Scientist: The target is a GYD domain-containing protein from a Chloroflexota bacterium.

Target sequence: MATYIMLLKWTQQGVRAVTEAPDRIKQNRATADQMGIRSVGIWVTMGEYDLAAVFDAPDDQTMAAFALAVARRENSTSQTMRAFSEDEFVQIASGLPKDAGG

Starting nanobody, numbered sequentially along the chain: EVQLQASGGGLVQAGGSLRLSCAASGSISDDVARAWYRQSPGKERELVAKSLLFYTHYADSVKGRFTISNDAAKNTVDLQMNSLKPEDTAVYYCNAQLWELEGGDVVYTDVWGQGTQVTVSS

Folding the sequences together gives this model.
């Protein structure tokens, strides 16, 4: 499982029918669940983005398929970032070359 | 009410091919997962392949040999089985995992077709 952060903006269509957004979020969670993606958290936000979400997905292809499934409904656009937990980053950093001077 | 009908099973020699088809009697949304499972005698039913929109998943034992395809316009999901082995002998079942919102919660209902026998001879 890998962690992804998804940042979404409503389209004009999506904001025009924003009262349907709670149901749209639940529908997207059902889609994620059926793809083996765990929804870690979902927040409706203010500012540049309208929604931020965290997912655990089996691999990049599965997460990409999910992002497309969401986008095809034409209510939002998104950016998706592969994220590493603090513990995962410690492992990545420990694999880097040490200072050559010792 | 949705009902599934699996077809295309039969006897085939090892290395051969079969195409299974699963027709639905009612409309199924394209955001409903569809799958093929199989069950050999004395074993539990196992997932073979699953499809949802742009997502596909295959059991390790069939990767590269089997292909699931979904045609929402025809209400069918097919399983193309190539390079068949005696170990693929089983009853194959198609499945749709329906869901709906009920009081704000997601509720799942699995629909199963009747099985179709696939027998692969040495």
């Amino acid at each position: 499982m890998a962690t992804y952060i998804m940042l979404l903006k409503w389209t004009q269509q999506g904001v025009r029918a924003v009262t349907e957004a709670p149901d749209r979020i639940k529908q997207n969670r059902a889609t994620a669940d059926q793809m083996g993606i765990r929804s870690v958290g979902i927040w409706v936000t203010m500012g540049e983005y309208d929604l931020a979400a965290v997912f655990d997905a089996p691999d990049d292809q599965t997460m990409a398929a999910f992002a497309l499934a969401v986008a095809r409904r034409e209510n939002s656009t998104s950016q998706t970032m592969r994220a590493f937990s603090e513990d995962e980053f410690v492992q990545i950093a420990s694999g880097l070359p040490k200072d050559a001077g010792g | 009410e949705v009902q599934l009908q699996a077809s295309g099973g039969g006897l085939v020699q090892a290395g051969g091919s079969l195409r299974l088809s699963c027709a639905a009697s009612g409309s199924i949304s394209d955001d409903v997962a569809r799958a093929w499972y199989r069950q050999s005698p004395g074993k539990e039913r196992e997932l073979v392949a699953k499809s949802l929109l742009f997502y596909t998943h295959y059991a390790d034992s069939v990767k590269g040999r089997f292909t699931i395809s979904n045609d929402a316009a025809k209400n069918t999901v097919d399983l193309q089985m190539n390079s068949l082995k005696p170990e693929d002998t089983a009853v194959y079942y198609c499945n749709a995992q329906l869901w709906e919102l009920e009081g704000g919660d997601v509720v799942y209902t699995d629909v199963w077709g009747q099985g179709t026998q696939v027998t692969v001879s040495s």

All structures and binding outcomes here come from computation, not from measurement.

What happens with L52Q and Y55F, both in CDR2?

Colleague: Predicted affinity is much lower. In the parent sequence, L52 rests against the target's Q34 and M35, and Y55 against its M35 and T62. The mutant has no reliable bound pose. A polar glutamine may suit the greasy methionine poorly, or the tyrosine hydroxyl may matter, but the two effects can't be separated.

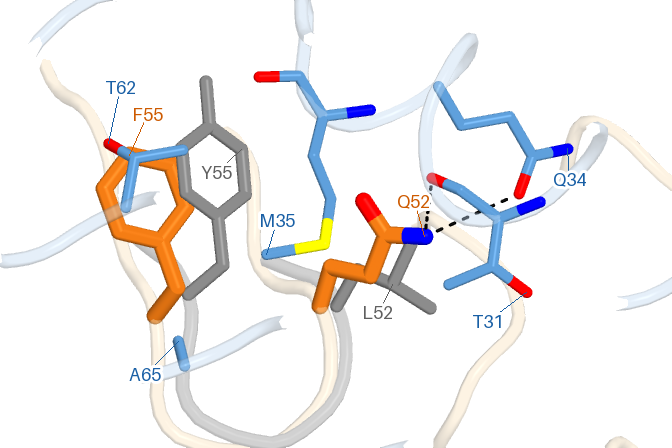
L52Q and Y55F near target Q34, M35 and T62, with old side chains gray, new ones orange and target residues blue. Throughout, dashed lines are the polar contacts of just the one model drawn; the description keeps to bonds found in a majority of the models.

Scientist: And Y55W on its own?

Colleague: That is expected to enhance affinity. Tryptophan keeps the contacts with target M35 and T62 and also reaches A65, although the binder's L52 loses touch with Q34. The broader ring probably covers more of this largely nonpolar patch. This mutant becomes the parent sequence.

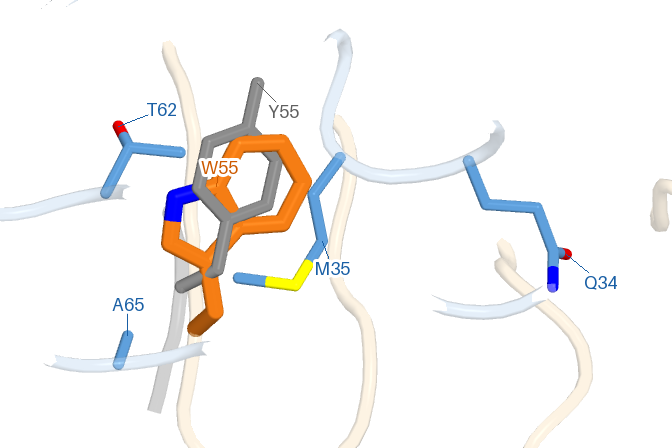
Y55W beside target Q34, M35, T62 and A65.

Scientist: What about F54W in CDR2 with V106I in CDR3?

Colleague: Predicted affinity is about the same. F54 lies against target A65 and L68, and tryptophan extends that to A69 and R72. Position 106 keeps target A30 but loses K26. The changes may offset each other, or neither may matter much. Neither mutation is kept.

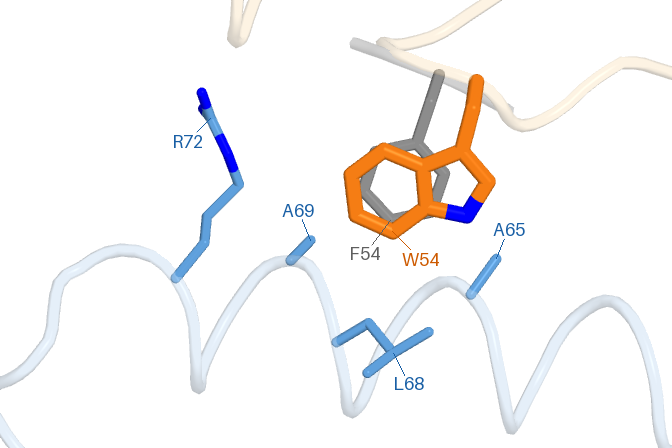
F54W with target A65, L68, A69 and R72.

Scientist: How does L53F in CDR2 fare with G104I in CDR3?

Colleague: Affinity is expected to hold steady. Phenylalanine sits on target A69 just as leucine does, so the ring finds no new partner. G104 only grazes target K26, while I104 makes a backbone hydrogen bond to R29, with no evident net benefit. The parent sequence stays.

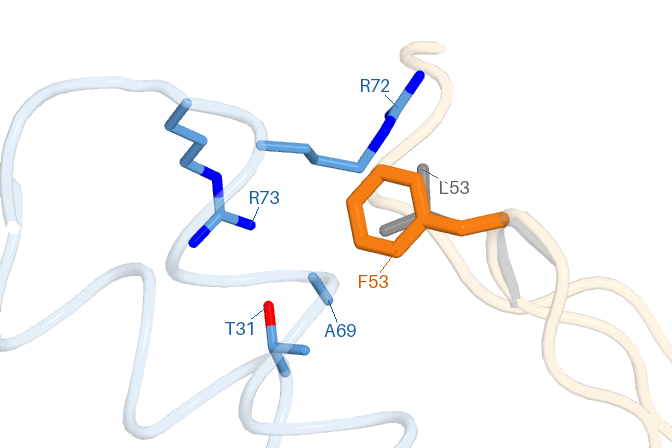
L53F with target T31, A69, R72 and R73.

Scientist: Suppose we combine V32T in CDR1 with W55Y.

Colleague: The pair is expected to reduce affinity. Tyrosine gives up target A65, reversing the earlier gain, and position 32 loses its faint touch on target Q34. The binder's D31 and A33 also lose their backbone hydrogen bonds to Q34, though its L52 and Q97 pick up contacts there. Since tryptophan beats tyrosine in the single mutant, the reversal is the likelier cause.

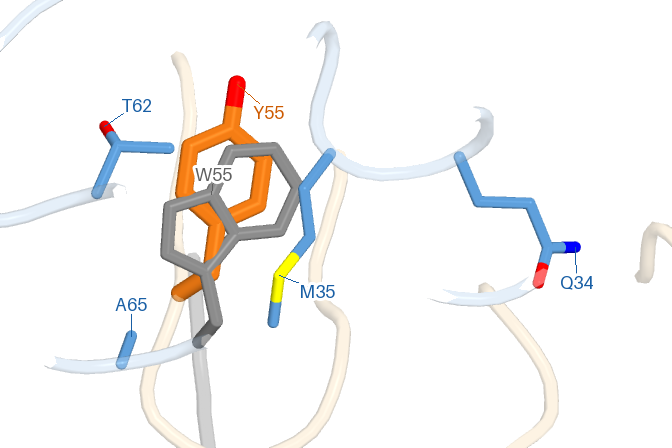
W55Y beside target Q34, M35, T62 and A65.

Scientist: What if F54W is paired with G104I?

Colleague: There is no real change in predicted affinity. W54 trades target A65 for A69 and R72 while keeping L68, and I104 merely brushes target K26 and R29. Extra bulk at 54 again brings no evident gain, so we keep the parent sequence.

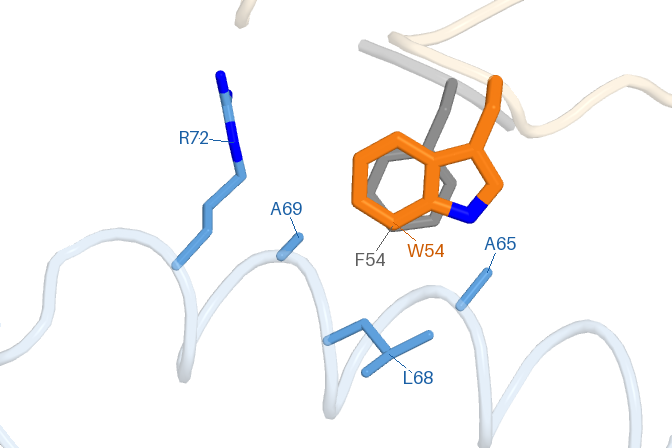
F54W near target A65, L68, A69 and R72.

Scientist: Take A33V, L52Y and L101Q, one in each CDR.

Colleague: Predicted affinity is lower. The pose shifts, and Y52 reaches target T31 and A69 as well as M35. V33 still touches target Q34, but the backbone hydrogen bonds to it from binder positions 31 and 33 are gone. L101 lies along target D23 and K26, whereas glutamine hardly reaches D23, and the binder's W99 and V106 leave target A30. New contacts elsewhere apparently don't compensate, though no single mutation can be blamed.

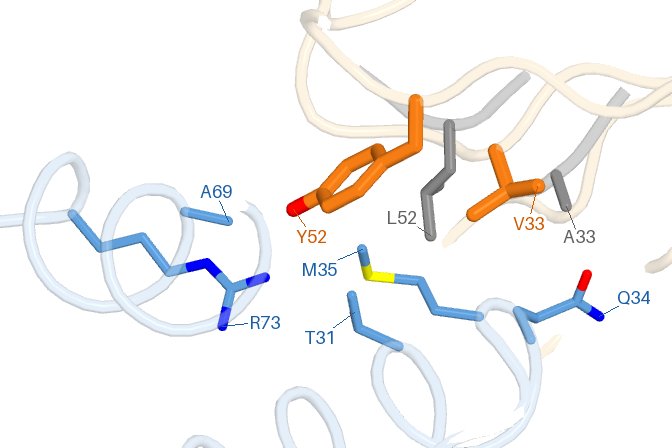
L52Y and A33V with target T31, Q34, M35, A69 and R73.

Scientist: And L52I with L53V?

Colleague: Together they are expected to reduce affinity. I52 adds target T31 and Q34 to M35, and V53 adds R72 to A69. However, the binder's D31 and A33 lose their backbone bonds to Q34, and its F54 slips off A65. Side chains that branch close to the backbone may reseat the loop, so touching more residues need not mean a better fit.

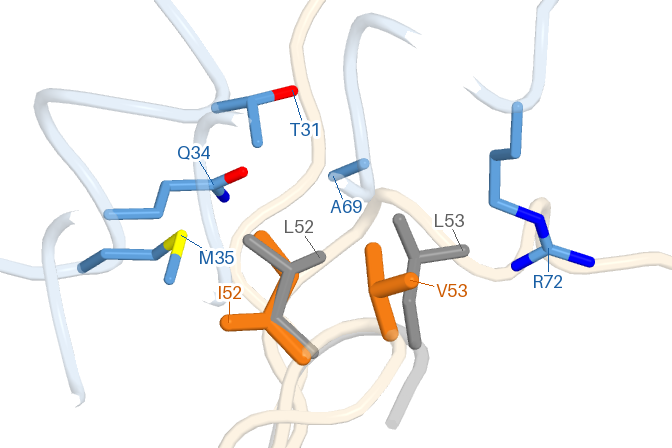
L52I and L53V with target T31, Q34, M35, A69 and R72.

Scientist: What comes of A33P with Q97R in CDR3?

Colleague: Here too, predicted affinity is lower. Proline still lies against target Q34, but the backbone hydrogen bond at 33 disappears, as does the one from the binder's D31. Proline has no backbone NH and constrains the loop, which could explain that. Arginine at 97 only skims Q34, as glutamine does.

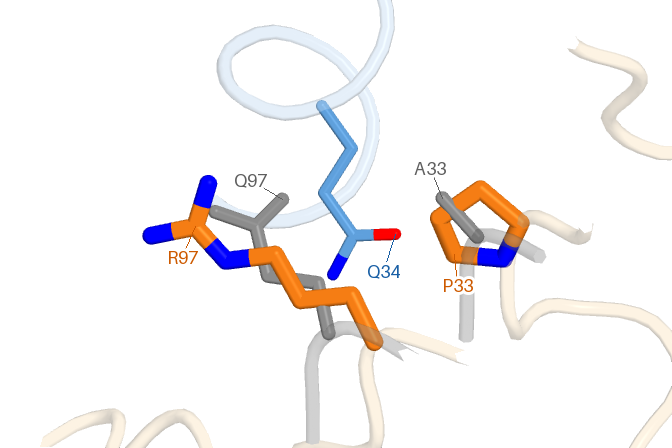
A33P and Q97R around target Q34.

Scientist: How about A33I and G104F?

Colleague: They are expected to reduce affinity sharply. The binder shifts, with F104 meeting target E20 where glycine grazes K26. I33 touches target Q34, but the backbone bonds from 31 and 33 are lost. In CDR3, W99 leaves target A30 and L101 leaves K26. Either larger side chain could be pushing the binder out of place.

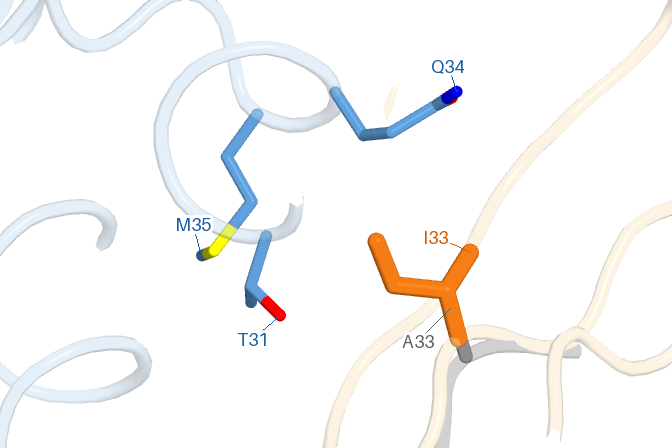
A33I near target T31, Q34 and M35, with the old binder laid onto the new pose.

Scientist: What do A33N and L101W do?

Colleague: Predicted affinity comes out lower. Asparagine keeps alanine's contacts and adds a hydrogen bond to the backbone of target Q34, but the binder's K50 loses its own bond to that backbone, so they may compete. W101 keeps target K26 and swaps D23 for Q27. Either exchange could carry the cost.

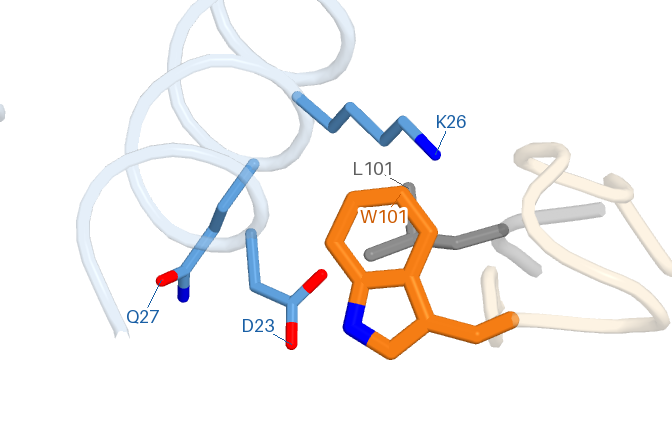
W101 from the L101W mutation, with target D23, K26 and Q27.

Scientist: Consider V32T, L53D and Q97A.

Colleague: Predicted affinity is essentially unchanged. Positions 32 and 97 have only a glancing contact with target Q34, before and after. Aspartate at 53 gives up target A69 and just grazes R72, without forming a salt bridge, while the binder's F54 gains contact with R72. These positions seem tolerant, but the parent sequence stays.

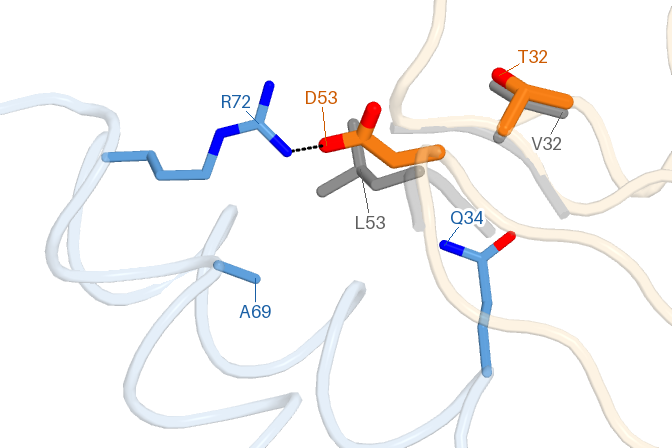
L53D and V32T with target Q34, A69 and R72.

Scientist: What about K50Y in CDR2, with G104Q and V106D?

Colleague: A large drop in affinity is predicted. No credible pose emerges, so only the old contacts can guide us. Tyrosine replaces the lysine that bonds to the backbone of target Q34, and aspartate puts a charge where valine nestles against target K26 and A30. Both are plausible causes, while G104 has little contact to lose.

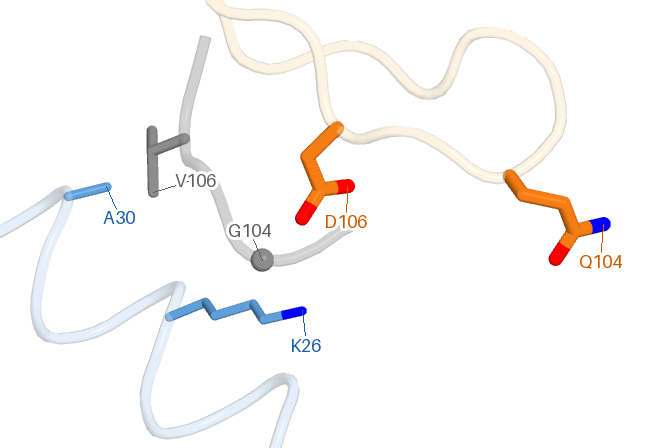
V106D and G104Q near target K26 and A30, with the mutant laid onto the earlier design's pose.

Scientist: And K50H, Q97N and L101Y?

Colleague: Predicted affinity is far lower. Again the binding pose is uncertain. Histidine may be too short to replace lysine's bond to the target's Q34 backbone, and tyrosine may fit poorly where leucine meets target D23 and K26. Q97 is only marginally involved. K50 looks important, but it never changes alone.

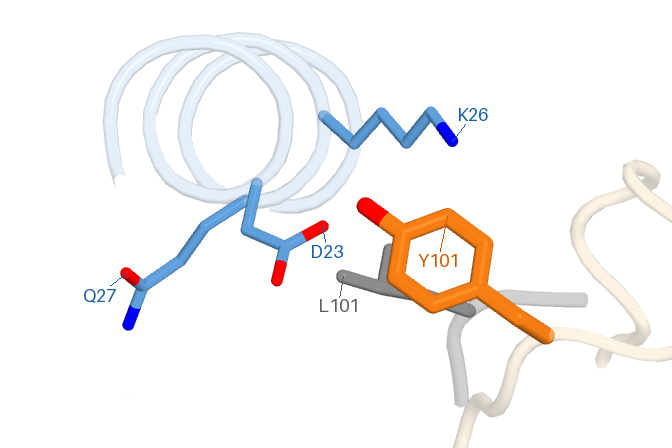
L101Y near target D23, K26 and Q27, with the mutant laid onto the earlier design's pose.

Scientist: How does W55I behave by itself?

Colleague: It is expected to reduce affinity greatly. Tryptophan spans target M35, T62 and A65, and with isoleucine no dependable pose remains. Being hydrophobic is apparently not enough here, and the patch seems to need a broad, flat ring.

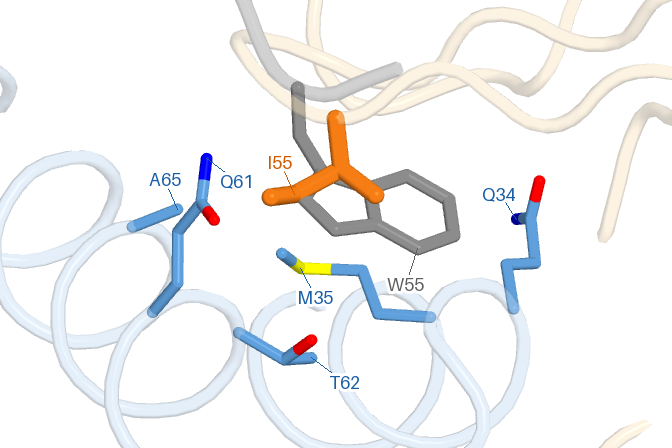
W55I with target Q34, M35, Q61, T62 and A65.

Scientist: What happens with V32T, A33L and Q97L?

Colleague: This mutant's predicted affinity is much lower. It has no convincing pose to inspect. V32 and Q97 scarcely touch target Q34, and both tolerate changes in an earlier mutant, while A33 sits against Q34 and bonds to it. Crowding by leucine at 33 is therefore my suspicion, though it isn't isolated.

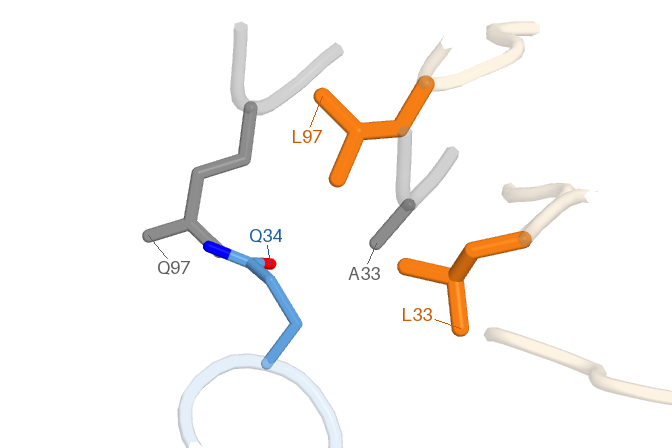
A33L and Q97L around target Q34.

Scientist: Suppose CDR3 takes L101I, G104I and V106I.

Colleague: Predicted affinity is higher. I101 keeps leucine's contacts with target D23 and K26, I104 lightly touches K26 and R29, and I106 adds R29 to valine's K26 and A30. Lysine and arginine have long hydrocarbon stems that aliphatic side chains can lie against, which may explain the gain. G104I and V106I each appear in earlier neutral mutants, so the combination may matter, or L101I may. All three enter the parent sequence.

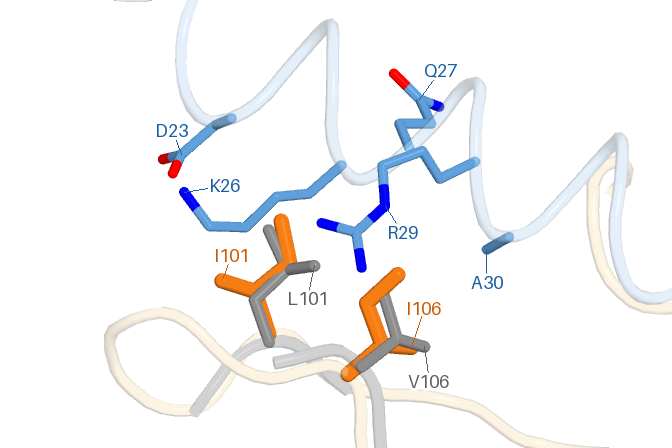
V106I and L101I with target D23, K26, Q27, R29 and A30.

Scientist: And D30K in CDR1 with F54G?

Colleague: These are expected to enhance affinity. By now D30 only grazes target R72, while F54 lies against target A65, L68 and A69. Neither new residue makes a lasting contact, and the binder's L52 moves from target M35 to Q34. The contacts don't explain the gain, although glycine might let CDR2 settle more comfortably. Both mutations are kept.

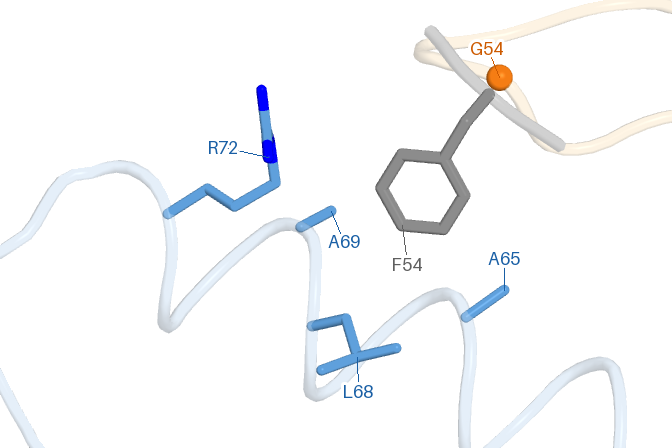
F54G beside target A65, L68, A69 and R72.

Scientist: Which design is best overall?

Colleague: That one, carrying D30K, F54G, Y55W, L101I, G104I and V106I. Its predicted affinity is much higher than the starting nanobody's, and the modelled interface is moderately confident.

Final sequence: EVQLQASGGGLVQAGGSLRLSCAASGSISKDVARAWYRQSPGKERELVAKSLLGWTHYADSVKGRFTISNDAAKNTVDLQMNSLKPEDTAVYYCNAQLWEIEGIDIVYTDVWGQGTQVTVSS

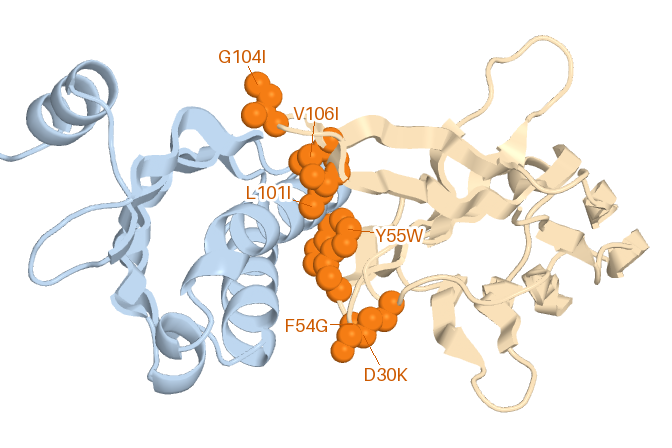
The whole final complex, with the target pale blue, the binder pale orange and side chains that differ from the start as orange spheres.

Scientist: So what does this target want from a binder?

Colleague: The predictions favor a close fit around Q34 on the target's helical face. Binder D31 and A33 bond to it through their backbones, K50 bonds to its backbone, and L52 rests against it and T31. D31 also hydrogen-bonds to target Q27 and forms a salt bridge with R73. The clearest preference is a large aromatic at 55, with tryptophan covering target M35, T62 and A65.

In CDR3, they favor aliphatic side chains at 101 and 106 along target D23, K26, R29 and A30, carried together with I104. W99 on target Q27 and A30 and Y108 bonding to target D33 complete the interface, though neither is varied. Positions 32, 53 and 97 accept some changes, and 54 needs no ring.

Avoid shrinking 55 to isoleucine. Also be wary of enlarging A33, replacing K50 or L52, or putting polar or aromatic residues at 101 or a charge at 106, though those warnings rest on combined mutations.